# Tuning a minibinder against a Methanospirillum methyltransferase

The starting design is a 72-residue minibinder that rests its second and third helices against cobalt-precorrin-6Y C(15)-methyltransferase from Methanospirillum.

Target: MNIDTPTKPPSGGPTKDEILAISLFKLNLSPCDIFADLGCGTGRISREVAPLVKQVLAVDKRAEACKWTEKEAHASGISNMSVFNDDNRTFLSTIDHLDSAFVGGSQGLEEVIDALAKLKVRSLVINAVMLETANTAVSYLKKHGMFREIIMAQISRSYSIGSGIMFKPIDPVFIICGGF

Starting binder: EAVLLDPDASSEEVEAALRKAVEKQGKNSPEARELFRQLIRVYKKERDKGGPDEAAKILEKRKKLLREFAYN

Predicted starting complex, target first:
């Protein structure tokens, strides 16, 4: 397969349906929330959250992710989202108030958790694929008295082979829940 | 009209337009919200052109903007 002109969304792809569903449920959002999507990527979580909260602050350090997220929000008629081209730590140092957050990446995770603790975030969910990242998340959330639970989600999706059905596992994801 | 604002407008010009829109129509009007989003984008452009000291000043301006317009 040769793909020589990518016009596609930023790398990393959108959060899988099952992981998104669990993450949204665990976020336990309120209509009054100011919510941050830290490392928003394609903006899928931001768009799913927007109708459920007062304001979405979508953050990504990659300019192309921010442009994609703005485009998709506009196309979806979302008016309560603002997009910031920042690294997560810089962004968090420039806000005073945050009720809930989603974290989809591992870069600077320790400092991000420390900042979320200072903001007294009520609810947060961190998705991680590496055990080391999940361990860091759990450890730092416990340090602040913010840890609630960790879920290891292992999903197998069916595919056809001949006239039968087999299952292919999707990469497991750790879903780490926290907040005050 | 605010959606057609000059793409070369400075942050000062966009902020002036935002404040006029807020006076006339309120913070939650479609025009004020679009100007707020445009100002965030213009701050990023100005940050990218400046050195570290200018970037820090712009981030402080954005912090004040968020305090005033994002949390209410």
């Amino acid at each position: 397969m040769n793909i020589d002109t990518p016009t596609k969304p930023p790398s990393g792809g959108p959060t899988k349906d099952e992981i998104l569903a669990i993450s949204l449920f665990k976020l336990n959002l309120s209509p009054c929330d100011i919510f941050a999507d830290l490392g928003c990527g394609t903006g899928r979580i931001s768009r799913e959250v927007a109708p459920l909260v007062k304001q979405v602050l979508a953050v990504d350090k990659r300019a192309e992710a921010c442009k994609w997220t703005e485009k998709e929000a506009h196309a979806s008629g979302i008016s309560n989202m603002s997009v910031f081209n920042d690294d997560n730590r810089t962004f968090l140092s420039t806000i005073d108030h945050l009720d809930s957050a989603f974290v989809g990446g591992s870069q600077g995770l320790e400092e991000v958790i420390d900042a979320l603790a200072k903001l007294k975030v009520r609810s947060l969910v961190i998705n991680a694929v590496m055990l080391e990242t999940a361990n860091t998340a759990v450890s730092y959330l416990k340090k602040h008295g913010m840890f609630r639970e960790i879920i290891m989600a292992q999903i197998s999706r069916s595919y056809s082979i001949g006239s039968g059905i087999m299952f292919k596992p999707i990469d497991p994801v750790f879903i780490i829940c926290g907040g005050f | 009209e605010a959606v057609l604002l000059d793409p070369d407008a400075s942050s000062e010009e966009v902020e002036a337009a935002l404040r006029k829109a807020v006076e006339k129509q309120g913070k939650n009007s479609p025009e004020a919200r679009e100007l707020f989003r445009q100002l965030i984008r213009v701050y990023k452009k100005e940050r990218d052109k400046g050195g570290p000291d200018e970037a820090a000043k712009i981030l402080e301006k954005r912090k004040k903007l968020l305090r005033e317009f994002a949390y209410n």

On binder helix 2, Ile40 touches target Phe84, while Arg41 and Arg47 pair with target Glu70 and Asp86. Helix 3 covers the target's Phe84 and its stretch from Thr94 to His97.

Every structure and binding outcome here is computed, with nothing measured. Each variant is built on the baseline, the best design so far, and compared with it.

## F36N + R37L + R41K + R67H

Binder Phe36 grazes target Ser82, Arg37 hydrogen-bonds to target Ser79, and Arg41 and Arg67 form salt bridges with target Glu70 and Asp96. Would this variant hurt the binder's grip?

Prediction: Yes, it would weaken binding greatly. No reliable pose emerges. Lost polar links or lost aromatic bulk could be responsible.

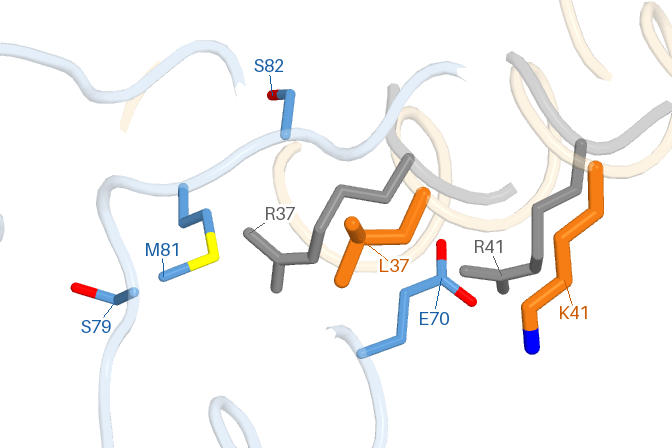
R37L + R41K overlaid on the baseline pose near target Glu70 and Ser79, with old side chains gray, new ones orange and target residues blue. Only one of the repeated predictions is pictured each time, with dashes for its possible hydrogen bonds; the text follows the consensus of the predictions, so the two can differ.

## R37Q + R41D + R62Q + L66M

Binder Arg37 and Arg41 contact target Ser79 and Glu70. Arg62 links to target Asp86 and Thr94 and, like Leu66, touches target Phe84. Do these swaps weaken binding?

Prediction: No, they strengthen it, and this becomes the baseline. Gln37 hydrogen-bonds to the backbone of target Val83, Met66 spans target Phe84 and Ile95, and Arg33 takes over the bond to target Ser79. These gains may outweigh the lost salt bridges and repulsion between Asp41 and target Glu70.

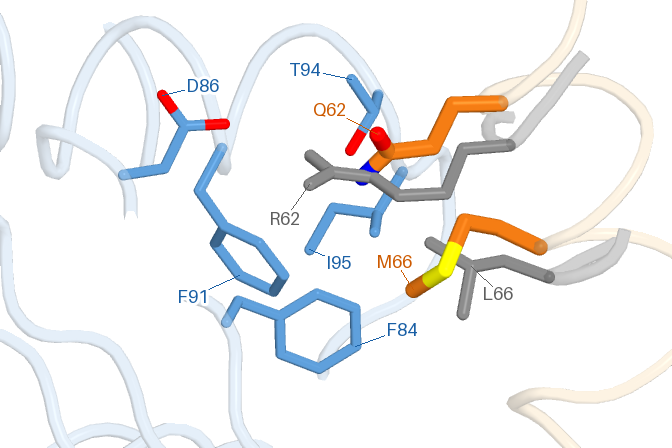
L66M + R62Q beside target Phe84, Thr94 and Ile95.

## D41F + K63T + M66I + Y71W

Binder Asp41 sits near target Glu70, Lys63 on target Thr94, and Met66 on target Phe84 and Ile95. Tyr71 hydrogen-bonds to target Lys54 and Asp96. Could you tell whether this variant improves affinity?

Prediction: No, affinity drops. Phe41 gains packing, but Ile66 misses target Ile95, and Trp71 shifts to target Ile34, Gln55 and Leu57. The new packing may not repay the lost hydrogen bonds.

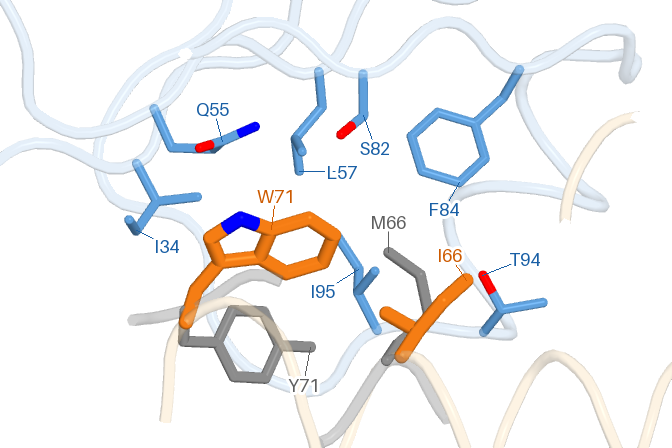
Y71W + M66I with target Ile34, Leu57 and Phe84.

## E34A + A70I + Y71E

Binder Glu34 has no lasting contact, Ala70 skims target Ile34 and Gln55, and Tyr71 meets target Lys54, Asp96 and His97. Would these swaps loosen the grip?

Prediction: No, they would improve it, giving a new baseline. Ile70 settles against target Ile34, Gln55 and Leu57, plausibly filling space alanine leaves empty. Glu71 keeps a bond to the backbone of target Asp96 despite their like charges, and binder Lys63 now pairs with that aspartate.

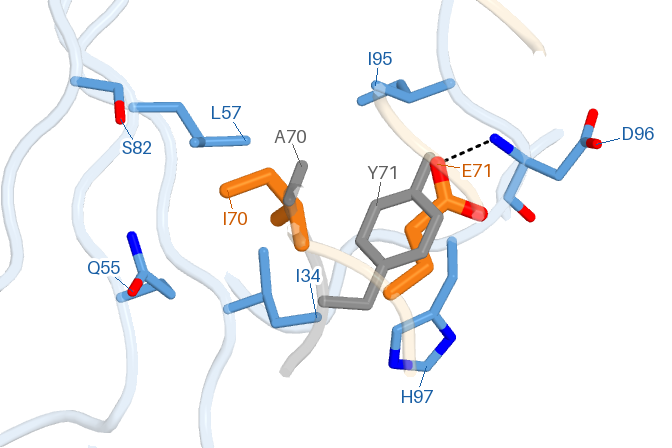
Y71E + A70I with target Ile34, Leu57 and Asp96.

## F36N + R47H + K63W + I70K

Binder Phe36 rests on target Ser82, Arg47 and Lys63 pair with target Asp86 and Asp96, and Ile70 covers the patch around target Leu57. Does this combination weaken binding?

Prediction: Yes, severely. The binder has no dependable placement, perhaps because the swaps remove salt bridges and bring charge to a greasy patch.

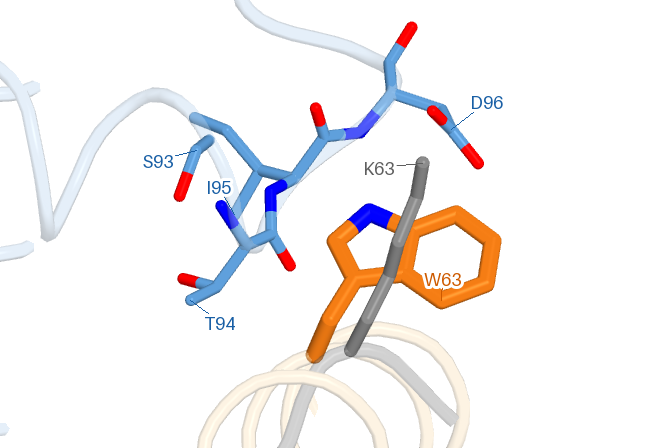
K63W overlaid on the baseline pose near target Thr94 and Asp96.

## Q37E + M66R

Binder Gln37 bonds to target Val83, while Met66 nestles among target Leu57, Phe84 and Ile95. Can you say whether this pair improves affinity?

Prediction: No, affinity drops sharply, with no convincing pose. Either swap could be responsible: glutamate's side chain cannot donate a hydrogen bond as glutamine's can, and arginine's charge is costly to bury.

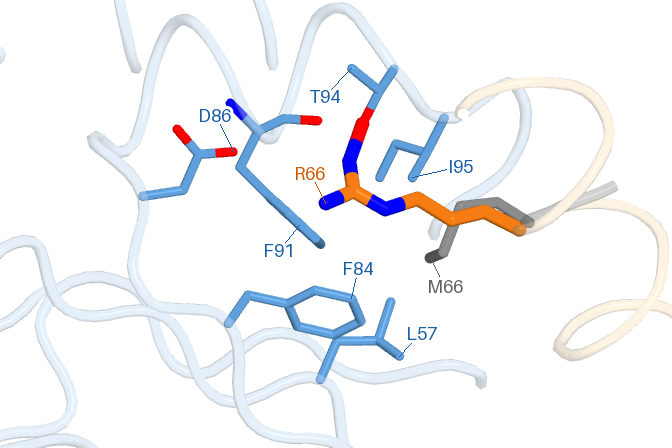
M66R among target Leu57, Phe84 and Ile95.

## V22A + E31Q

Neither Val22, on binder helix 1, nor Glu31, on helix 2, touches the target consistently. Would this variant hurt the binder's hold?

Prediction: No, it would improve it, and both swaps join the baseline. Neither new residue makes steady contact. Binder Glu71 gains a hydrogen bond to the backbone of target His97, but the contacts do not clearly explain the improvement.

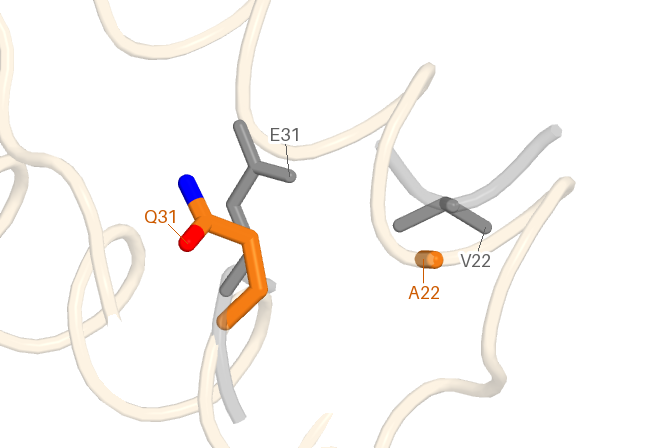
V22A + E31Q, with no target residue near enough to draw.

## R33Y + M66L + E71Q

Binder Arg33 hydrogen-bonds to target Gln55, Ser79 and Ser82. Met66 touches target Leu57, Phe84 and Ile95, and Glu71 bonds to the target backbone at Asp96 and His97. Do these swaps weaken binding?

Prediction: Yes, they do. Tyr33 lies on target Ser79 and Met81, Leu66 on target Phe84 and Thr94, and Gln71 bonds to the side chain of target Asp96. Losing arginine's bonding network and methionine's reach may contribute.

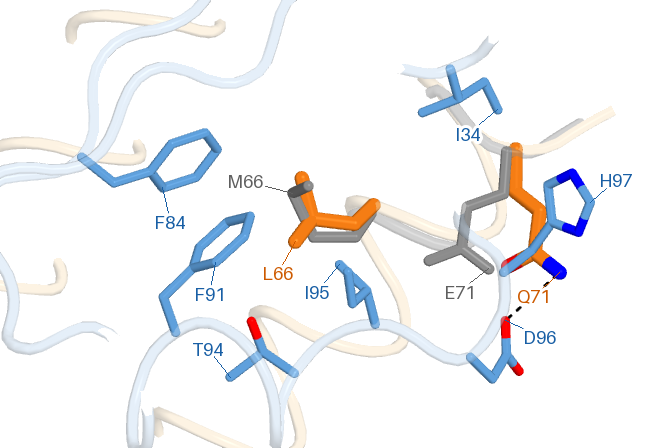
E71Q + M66L with target Phe84, Asp96 and His97.

## R33M + R47A + K63N + M66R

Binder Arg33 bonds around target Ser82, Arg47 and Lys63 pair with target aspartates, and Met66 sits by target Phe84. Could you say whether this variant improves affinity?

Prediction: No, affinity falls steeply, and the pose is uncertain. Polar anchors are removed while arginine again faces a nonpolar patch, and both probably hurt.

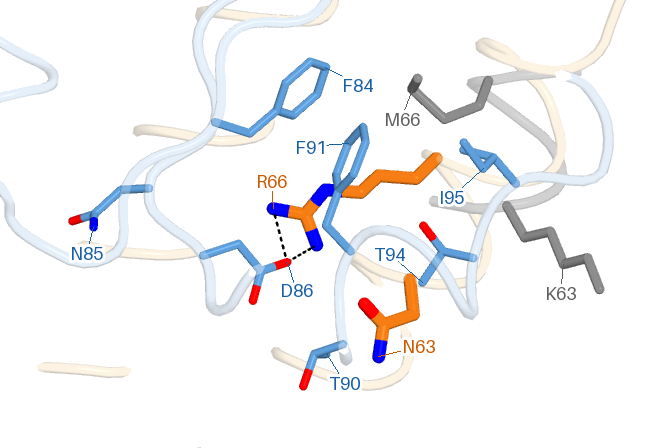
M66R + K63N near target Phe84, Thr94 and Ile95.

## L59P + K63L

On binder helix 3, Leu59 touches target Thr90, and Lys63 lies along target Thr94 while pairing with target Asp96. Would this pair hurt the grip?

Prediction: Yes, it would weaken binding. Leu63 contacts target Thr94 through Asp96 but cannot form a salt bridge. Pro59 only brushes target Thr94 and, lacking a backbone NH, may unsettle the helix.

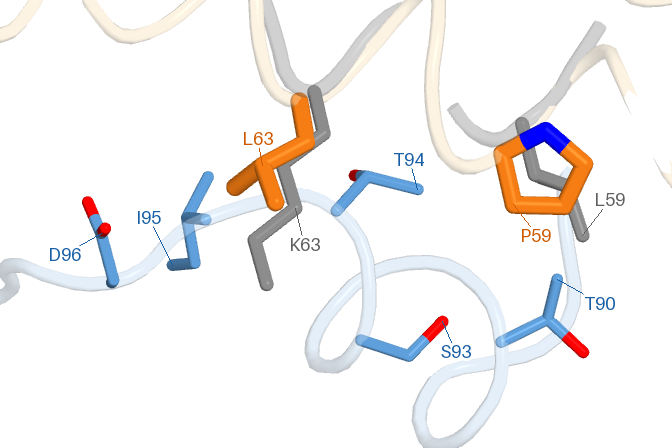
K63L + L59P beside target Thr90, Thr94 and Asp96.

## Q37S + R67Y

Binder Gln37 bonds to the backbone of target Val83, and Arg67 pairs with target Asp96. Does this variant weaken binding?

Prediction: Yes, greatly, leaving no trustworthy pose. Serine may be too short to reach the strand, and tyrosine offers the aspartate no positive charge.

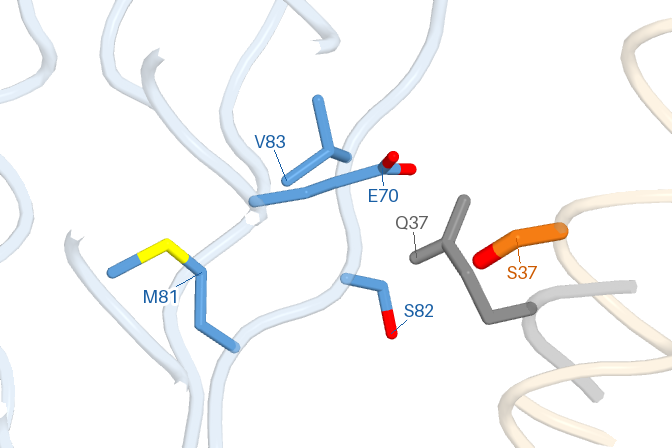
Q37S near target Ser82 and Val83.

## N28S + I40F + M66R

Asn28, in a binder loop, grazes target Gln55, while Ile40 and Met66 both press on target Phe84. Can you tell whether these swaps improve affinity?

Prediction: No, affinity drops heavily. As in the earlier Arg66 variants, no clear pose forms, which points toward buried charge, though the bulkier Phe40 could also crowd the interface.

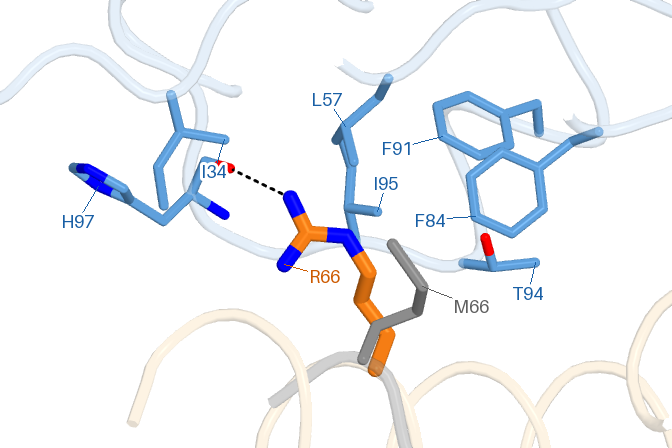
M66R with target Leu57, Phe84 and Ile95.

## Q37F + L59A + K63H

Binder Gln37 engages target Val83, Leu59 meets target Thr90, and Lys63 pairs with target Asp96. Would this variant loosen the binder's hold?

Prediction: Yes, by a wide margin. The binder cannot be placed reliably. Phenylalanine cannot replace glutamine's hydrogen bond and histidine is mostly neutral, so both helices may lose an anchor.

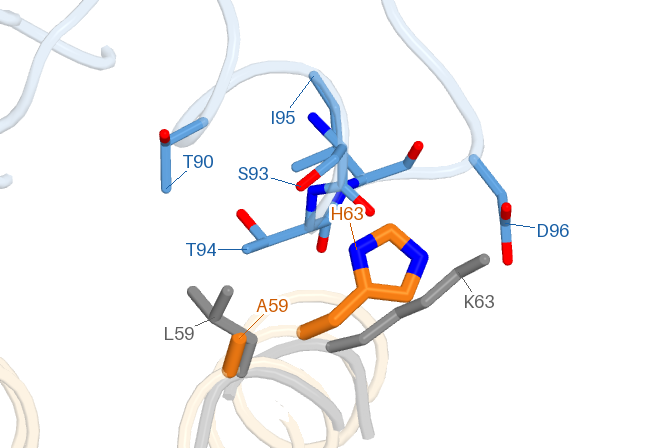
K63H + L59A overlaid on the baseline pose near target Thr90 and Asp96.

## I40V + L59A + K63S

Binder Ile40 rests on target Phe84, Leu59 on target Thr90, and Lys63 reaches target Thr94 and Asp96. Do these swaps weaken binding?

Prediction: Yes, severely. Val40 and Ser63 still touch target Phe84 and Thr94, but the salt bridge at binder position 63 disappears and Ala59 scarcely reaches the target. Shortening all three side chains probably leaves a looser fit.

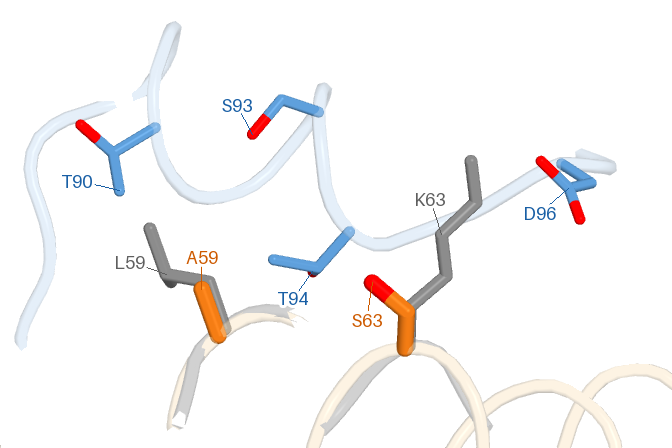
K63S + L59A with target Thr90, Thr94 and Asp96.

## R47M + E71R + N72T

Binder Arg47 pairs with target Asp86, Glu71 holds the target loop from Ile95 to His97, and Asn72 brushes target Lys54. Could you tell whether this variant improves affinity?

Prediction: No, affinity drops. Met47 only grazes target Asp86, and Thr72 remains marginal. Arg71 pairs with target Asp96, but binder Lys63 stops doing so, which may leave nothing to offset the lost backbone bonds.

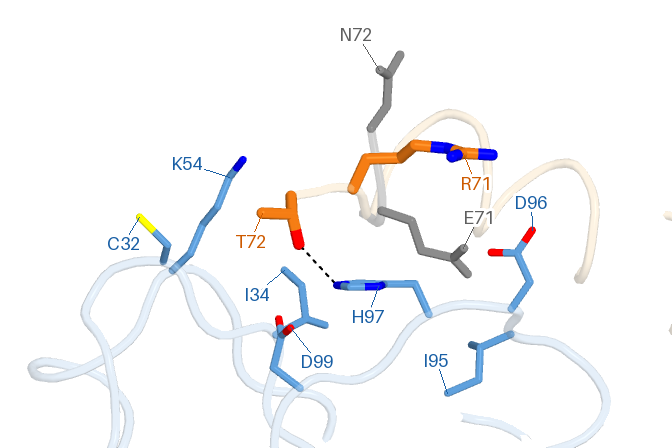
E71R + N72T near target Lys54, Asp96 and His97.

## What this target wants from a binder

The best design carries V22A + E31Q + E34A + R37Q + R41D + R62Q + L66M + A70I + Y71E. It is predicted to bind far better than the start, with a confidently modelled interface.

Final binder: EAVLLDPDASSEEVEAALRKAAEKQGKNSPQARALFQQLIDVYKKERDKGGPDEAAKILEKQKKLMREFIEN

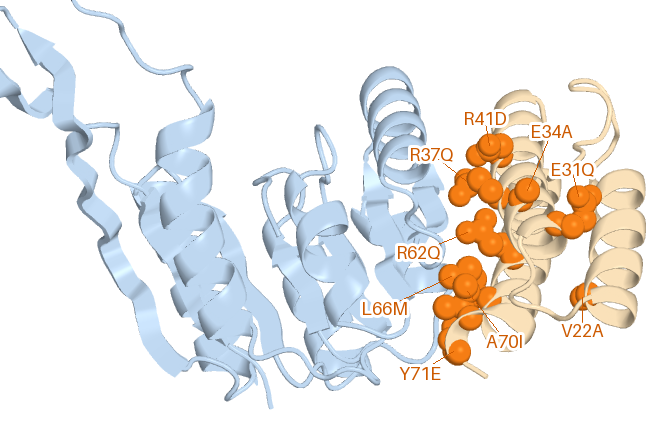
The final complex, with the target pale blue, the binder pale orange and changed side chains as orange spheres.

The predictions favor a nonpolar center on the binder: Ile40 against target Phe84, flexible Met66 across target Leu57, Phe84 and Ile95, and Ile70 by target Ile34 and Leu57. Aromatic Phe36 adds packing on target Ser82.

Around that center, they favor hydrogen bonds to the target backbone from binder Arg33, Gln37 and Glu71. Long, positive side chains suit the target's aspartates, with binder Arg47 facing Asp86 and binder Lys63 and Arg67 facing Asp96.

They disfavor positive charge at binder positions 66 and 70, asparagine at 36, replacing Gln37 or Lys63, and shrinking Ile40 or Leu59. Because every variant combines swaps, these preferences are inferences, and no single swap can claim an outcome.